# Mutating a minibinder against Rpo11

The target was DNA-directed RNA polymerase subunit Rpo11, from a Micrarchaeota archaeon.

Target sequence: MDVEIKLIKKEKTELEFEIAGADPTIPELLVEKLNEAAGVEDAAYKVEHPIVGSPRIYVKVKRGDPVAAVEKAAESLGKEIGELRKSVSGMKA

Starting binder: MDARSIYRRLRRLVRRLRRRSPSRRRREVVRALELLLKEFELSYIVRRIIIESIDGSNDPRARRRYRREERRFERVARRLERFLERFED

Co-folded model of the target and the binder:
Amino acid sequence: MDVEIKLIKKEKTELEFEIAGADPTIPELLVEKLNEAAGVEDAAYKVEHPIVGSPRIYVKVKRGDPVAAVEKAAESLGKEIGELRKSVSGMKA
Amino acid sequence: MDARSIYRRLRRLVRRLRRRSPSRRRREVVRALELLLKEFELSYIVRRIIIESIDGSNDPRARRRYRREERRFERVARRLERFLERFED
């Protein structure tokens, strides 16, 4: 698997991680979902080095575990992708 | 065959199909495969974040979240397998 995750920062209400090798739309869409969530104070997507860097995602939650916020946002995004896939292919499962 | 191997095969297949002048039906299949690969990548990313965040912790809530994400990942991996079987390269 060419996808790699590097945990940059894990604090009580903050999380920062780097995603290498994945489709670049995934970190963009995940940040959009996180910023839509009521419990998320801020989420940002950035690339430290435009040439050699990988996308970094920063998340700060108002309370609770930022990893749980990522799980919830990813679940919502995954459902949307799955529904779009089913509509394109005519597959229900 | 493990999920990583199936993922790599499907990724290569999608790239090959995109180079050709595909029929409307083939374009629909390629788009569906691309979306399925995104579902897989997303599930894998979340699973990895959970793993990285619980190293050095024995928190039962974290372990339960890990097991839930593992089951979700397995379901997506089964979908990849079914596509590979139907598509036959």

Every structure and binding effect you will meet here, however plausible, was computed rather than measured.

## Trial 1: L42P

We begin in the binder's second helix, where Leu42 rested against the target's Ala74 and Leu77. Our model estimated that L42P sharply diminished binding. No reliable complex emerged, probably because proline both disrupts a helix and removes leucine's hydrophobic reach.

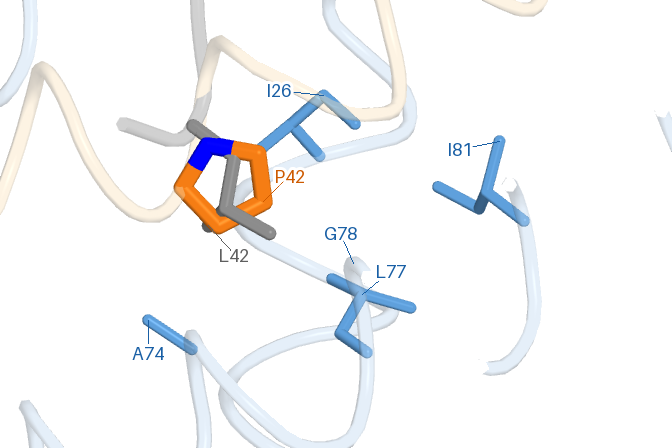
L42P, with the old side chain gray, the new one orange, and target residues including Ala74 and Leu77 blue. Throughout, dashed lines are the polar contacts of just the one model drawn; the text goes by what most predictions agree on, which may be fewer bonds.

## Trial 2: L35Y and R72L

Leu35, also in helix 2, lay against the target's Ile81, Leu84 and Arg85, while Arg72 in helix 3 grazed its Glu75. Binding was evaluated for L35Y with R72L, which hurt badly in the prediction. The binder could not be placed reliably. Tyrosine may have been too bulky, but either mutation could be responsible.

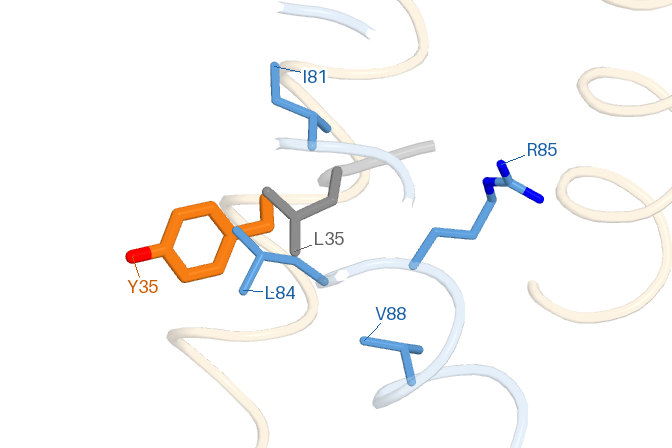
L35Y beside the target's Ile81, Leu84 and Arg85.

## Trial 3: E28D and I50L

At opposite ends of helix 2, Glu28 brushed the target's Val88 and Ile50 leaned on its Glu71. With mutant E28D/I50L, predicted binding fell steeply. No dependable arrangement remained, and the original contacts do not explain why such conservative changes cost so much.

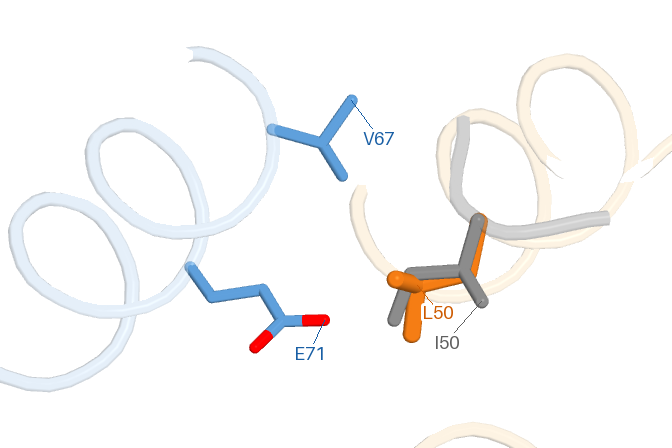
I50L near the target's Val67 and Glu71.

## Trial 4: E28L and R79N

Glu28 only skimmed the target's Val88, and Arg79 in helix 3 sat near a like charge, the target's Arg85. Our model estimated that E28L with R79N diminished binding. Leu28 settled against Val88 and Met91, but Asn79 made no lasting contact and the binder's Phe83 left Met91. That loss may have offset the gains.

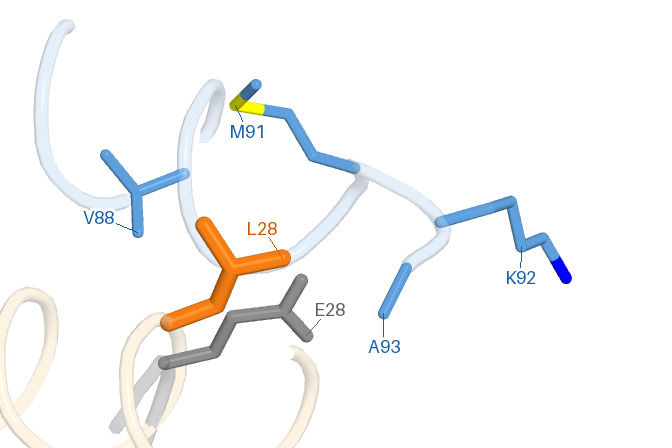
E28L near the target's Val88 and Met91.

## Trial 5: S43R

Ser43, midway along helix 2, had no consistent partner on the target. Binding was evaluated for S43R, which was predicted neither to help nor to hurt. Arginine hydrogen-bonded to the backbone of the target's Ala74, but contacts with its Thr25, Val67 and Glu71 disappeared elsewhere, perhaps cancelling the benefit. Ser43 stayed.

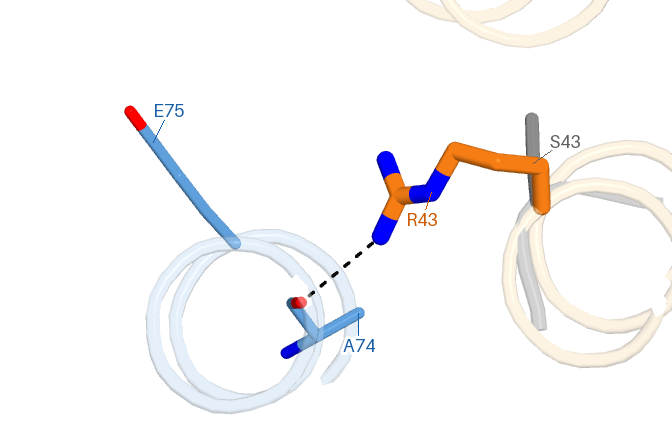
S43R beside the target's Ala74 and Glu75.

## Trial 6: E39D

One turn earlier, Glu39 lay against the target's Ile81 and formed a salt bridge with its Arg85. With mutant E39D, computed binding dropped drastically, leaving no credible complex. Aspartate keeps the charge but is a carbon shorter and less comfortable in helices, so reach or helix stability probably mattered.

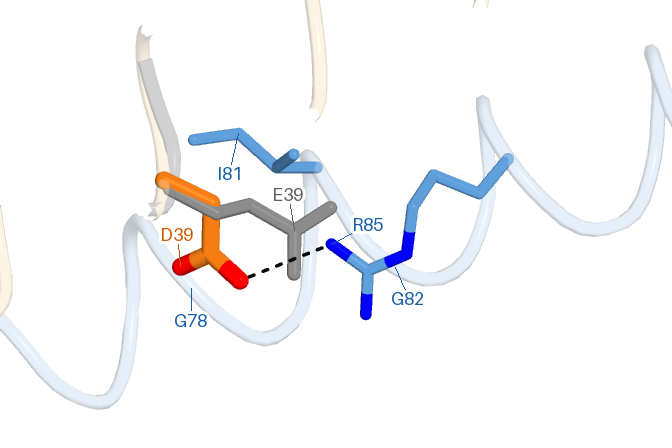
E39D facing the target's Ile81 and Arg85.

## Trial 7: E41Q

Glu41 in helix 2 touched the target's Ala22 and Ile26 and hydrogen-bonded to its Asp23 backbone. Our model estimated that E41Q weakened binding. Glutamine kept Ala22 and the hydrogen bond but traded Ile26 for Val3. The altered fit or the missing charge may have been responsible.

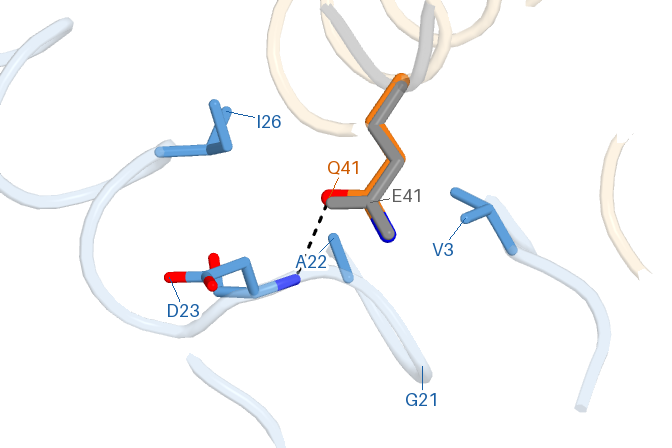
E41Q among the target's Val3, Ala22, Asp23 and Ile26.

## Trial 8: Y7R and I50A

Tyr7 in helix 1 covered the target's Met1, and Ile50 touched its Glu71. Binding was evaluated for Y7R with I50A, which did great harm in the model. No trustworthy placement was found. Both mutations gave up hydrophobic surface, a plausible cause, though we cannot apportion the blame.

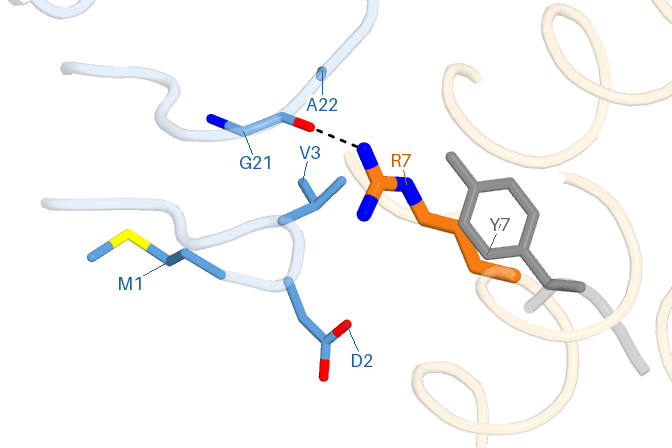
Y7R near the target's Met1, Asp2 and Val3.

## Trial 9: I50L and R72A

Here Ile50 met the target's Glu71, and Arg72 just reached its Glu75. With mutant I50L/R72A, predicted binding declined. Leu50 still touched Glu71, while Ala72 had no stable partner. Losing a positive charge near this acidic patch may have hurt, as may leucine's different shape. The starting binder remained the working design.

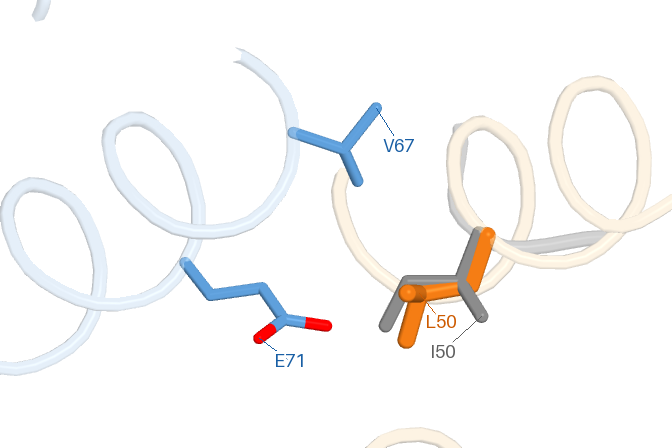
I50L alongside the target's Val67 and Glu71.

## Trial 10: E52R

Late in helix 2, Glu52 rested on Leu7 in a target strand. Our model estimated that E52R reduced binding. Arginine merely brushed the target's Ile5 and Leu7, suggesting that the charge reversal loosened the fit without finding an acidic partner.

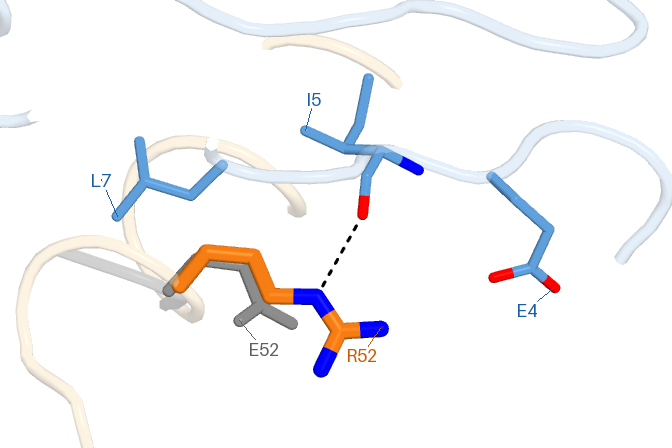
E52R beside the target's Glu4, Ile5 and Leu7.

## Trial 11: R4M and A32R

Arg4 in helix 1 lay on the target's Met1, and Ala32 in helix 2 grazed its Arg85, Val88 and Ser89. Binding was evaluated for R4M with A32R, which helped in the prediction, and this became the working design. Met4 only skimmed the target's Asp2, but Arg32 lay against Val88, and the binder's Arg11 gained a hydrogen bond to the target's Met1 backbone. Arginine's long stem may have bridged a gap, although neither mutation was tested alone.

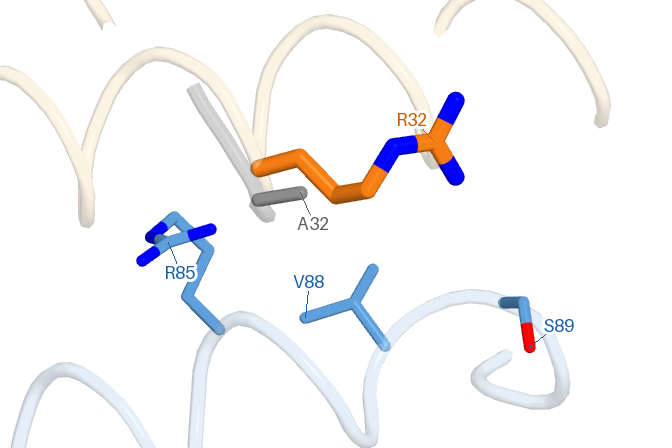
A32R near the target's Arg85, Val88 and Ser89.

## Trial 12: Y44I and I50R

In this working design, Tyr44 in helix 2 touched the target's Val3, and Ile50 lightly met its Val67 and Glu71. With mutant Y44I/I50R, modelled binding was greatly diminished. Yet Ile44 kept Val3, and Arg50 touched Val67 and formed salt bridges with the target's Asp65 and Glu71. These attractive contacts do not explain the loss.

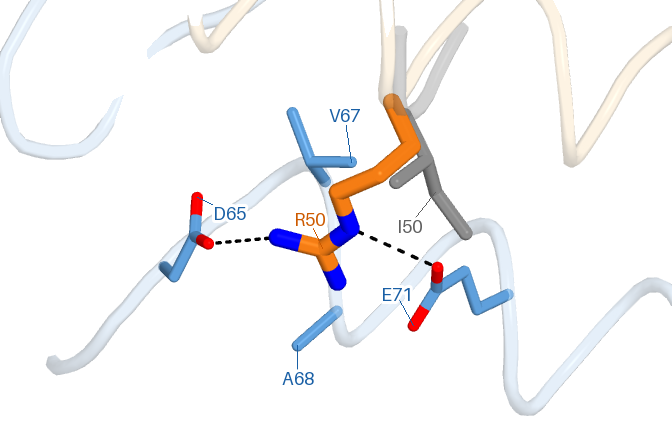
I50R near the target's Asp65, Val67 and Glu71.

## Trial 13: E28W

Glu28 now skimmed the target's Val88, Ser89 and Gly90. Our model estimated that E28W left binding essentially unchanged. Tryptophan lay against Ser89 and Met91, but covering this peripheral loop apparently earned little, and Glu28 stayed.

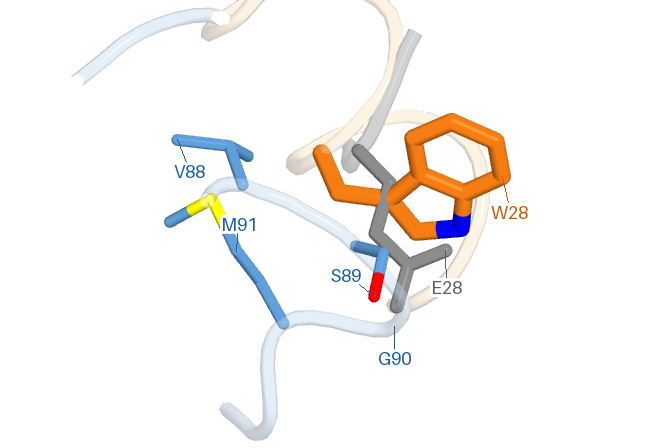
E28W along the target's loop from Val88 to Met91.

## Trial 14: L36F and I49H

In helix 2, Leu36 leaned on the target's Arg85 and Ile49 on its Phe17. Binding was evaluated for L36F with I49H, which was predicted to hurt. Phe36 kept Arg85, while His49 touched the target's Ile5 and hydrogen-bonded to its Val3 backbone. The binder shifted, and its Lys38 lost a salt bridge to the target's Asp23. Polar histidine may have suited the hydrophobic patch poorly, though phenylalanine's bulk could also have contributed.

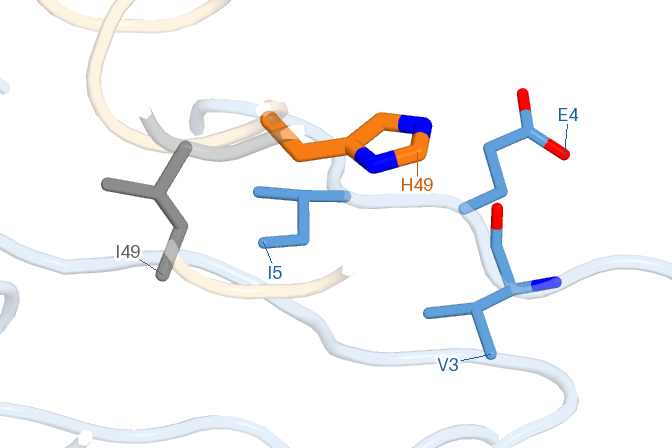
I49H near the target's Val3 and Ile5, with the old binder superimposed on the new placement.

## Trial 15: L35M and R65H

Leu35 sat against the target's Ile81, Leu84 and Arg85, and Arg65 in helix 3 formed salt bridges with its Asp65 and Glu71. With mutant L35M/R65H, predicted binding fell sharply. Met35 kept leucine's partners, but His65 offered only a hydrogen bond to Glu71, and the binder's Lys38 again lost its bridge to Asp23. The missing charge pairs are a likely cause, although methionine's part was not isolated.

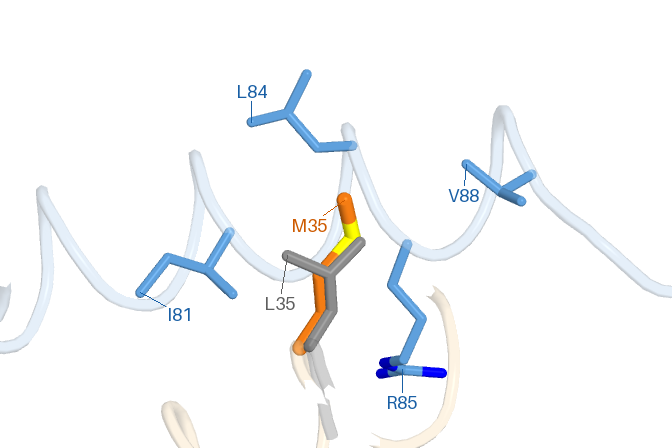
L35M against the target's Ile81, Leu84 and Arg85.

## Trial 16: S43R

We return to Ser43, still without a regular target contact, now alongside Met4 and Arg32. Our model estimated that S43R boosted binding, and it joined the working design. Arg43 again hydrogen-bonded to the target's Ala74 backbone. This time the binder's Arg72 gained a salt bridge to the target's Glu71, and Lys38 and Ile45 gained contact with its Thr25 and Pro27, though Arg11 and Glu41 lost hydrogen bonds. The mutation's value evidently depended on its background.

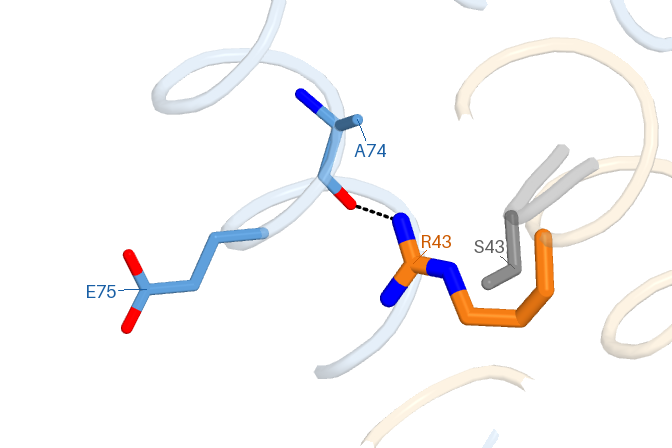
S43R next to the target's Ala74 and Glu75.

## Trial 17: R48S

Arg48 in helix 2 rested on the target's Ile5. Binding was evaluated for R48S, which made no appreciable predicted difference. Serine also touched Ile5, suggesting that arginine's length and charge were dispensable here. Arg48 was retained.

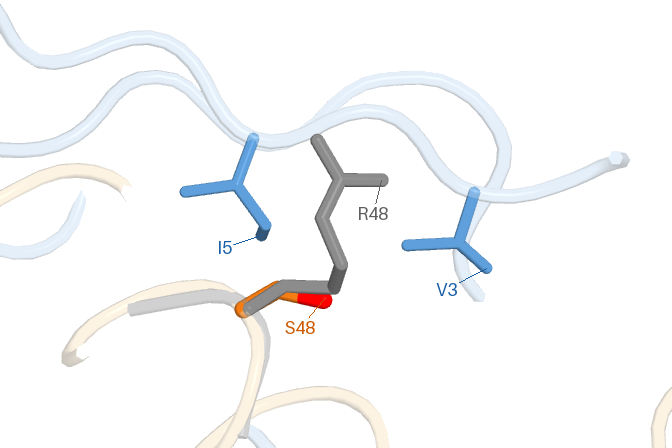
R48S beside the target's Val3 and Ile5.

## What the target wants

The best design carried R4M, A32R and S43R, and its predicted binding was far better than the starting binder's.

Final binder: MDAMSIYRRLRRLVRRLRRRSPSRRRREVVRRLELLLKEFELRYIVRRIIIESIDGSNDPRARRRYRREERRFERVARRLERFLERFED

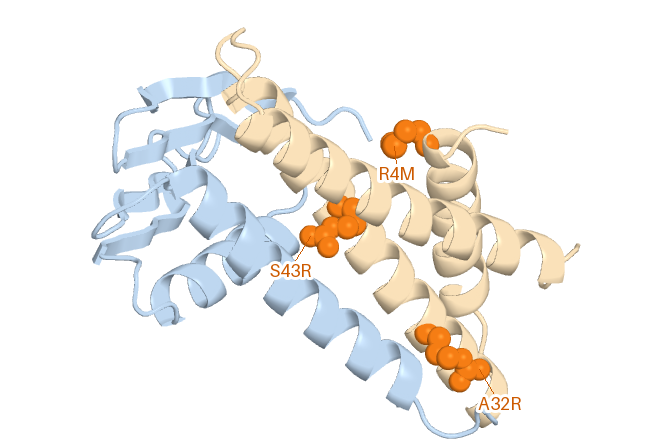
The final complex, with the target pale blue, the binder pale orange and the mutated side chains as orange spheres.

The predictions favor an unbroken helix 2 with an aliphatic face: Leu35 against the target's Ile81 and Leu84, Leu42 against its Ile26, Ala74 and Leu77, Ile45 against its Pro27, and Ile49 against its Ile5 and Phe17.

Around that face, they favor long charged side chains. The binder's Glu39 paired with the target's Arg85, Lys38 with its Asp23, and Arg65, Arg68 and Arg72 with the acidic patch of Asp65, Glu71 and Glu75. Arg32 covered the target's Val88, and Arg43 reached its Ala74 backbone, helping only once R4M and A32R were present.

The predictions argue against proline at binder position 42, shortening Glu39, neutralizing Glu41 or reversing the charge of Glu52. Every replacement of Leu35 or Ile50 also fared worse, though always with a second mutation. Tryptophan at 28 and serine at 48 were tolerated without benefit, and new contacts alone did not guarantee better predicted binding.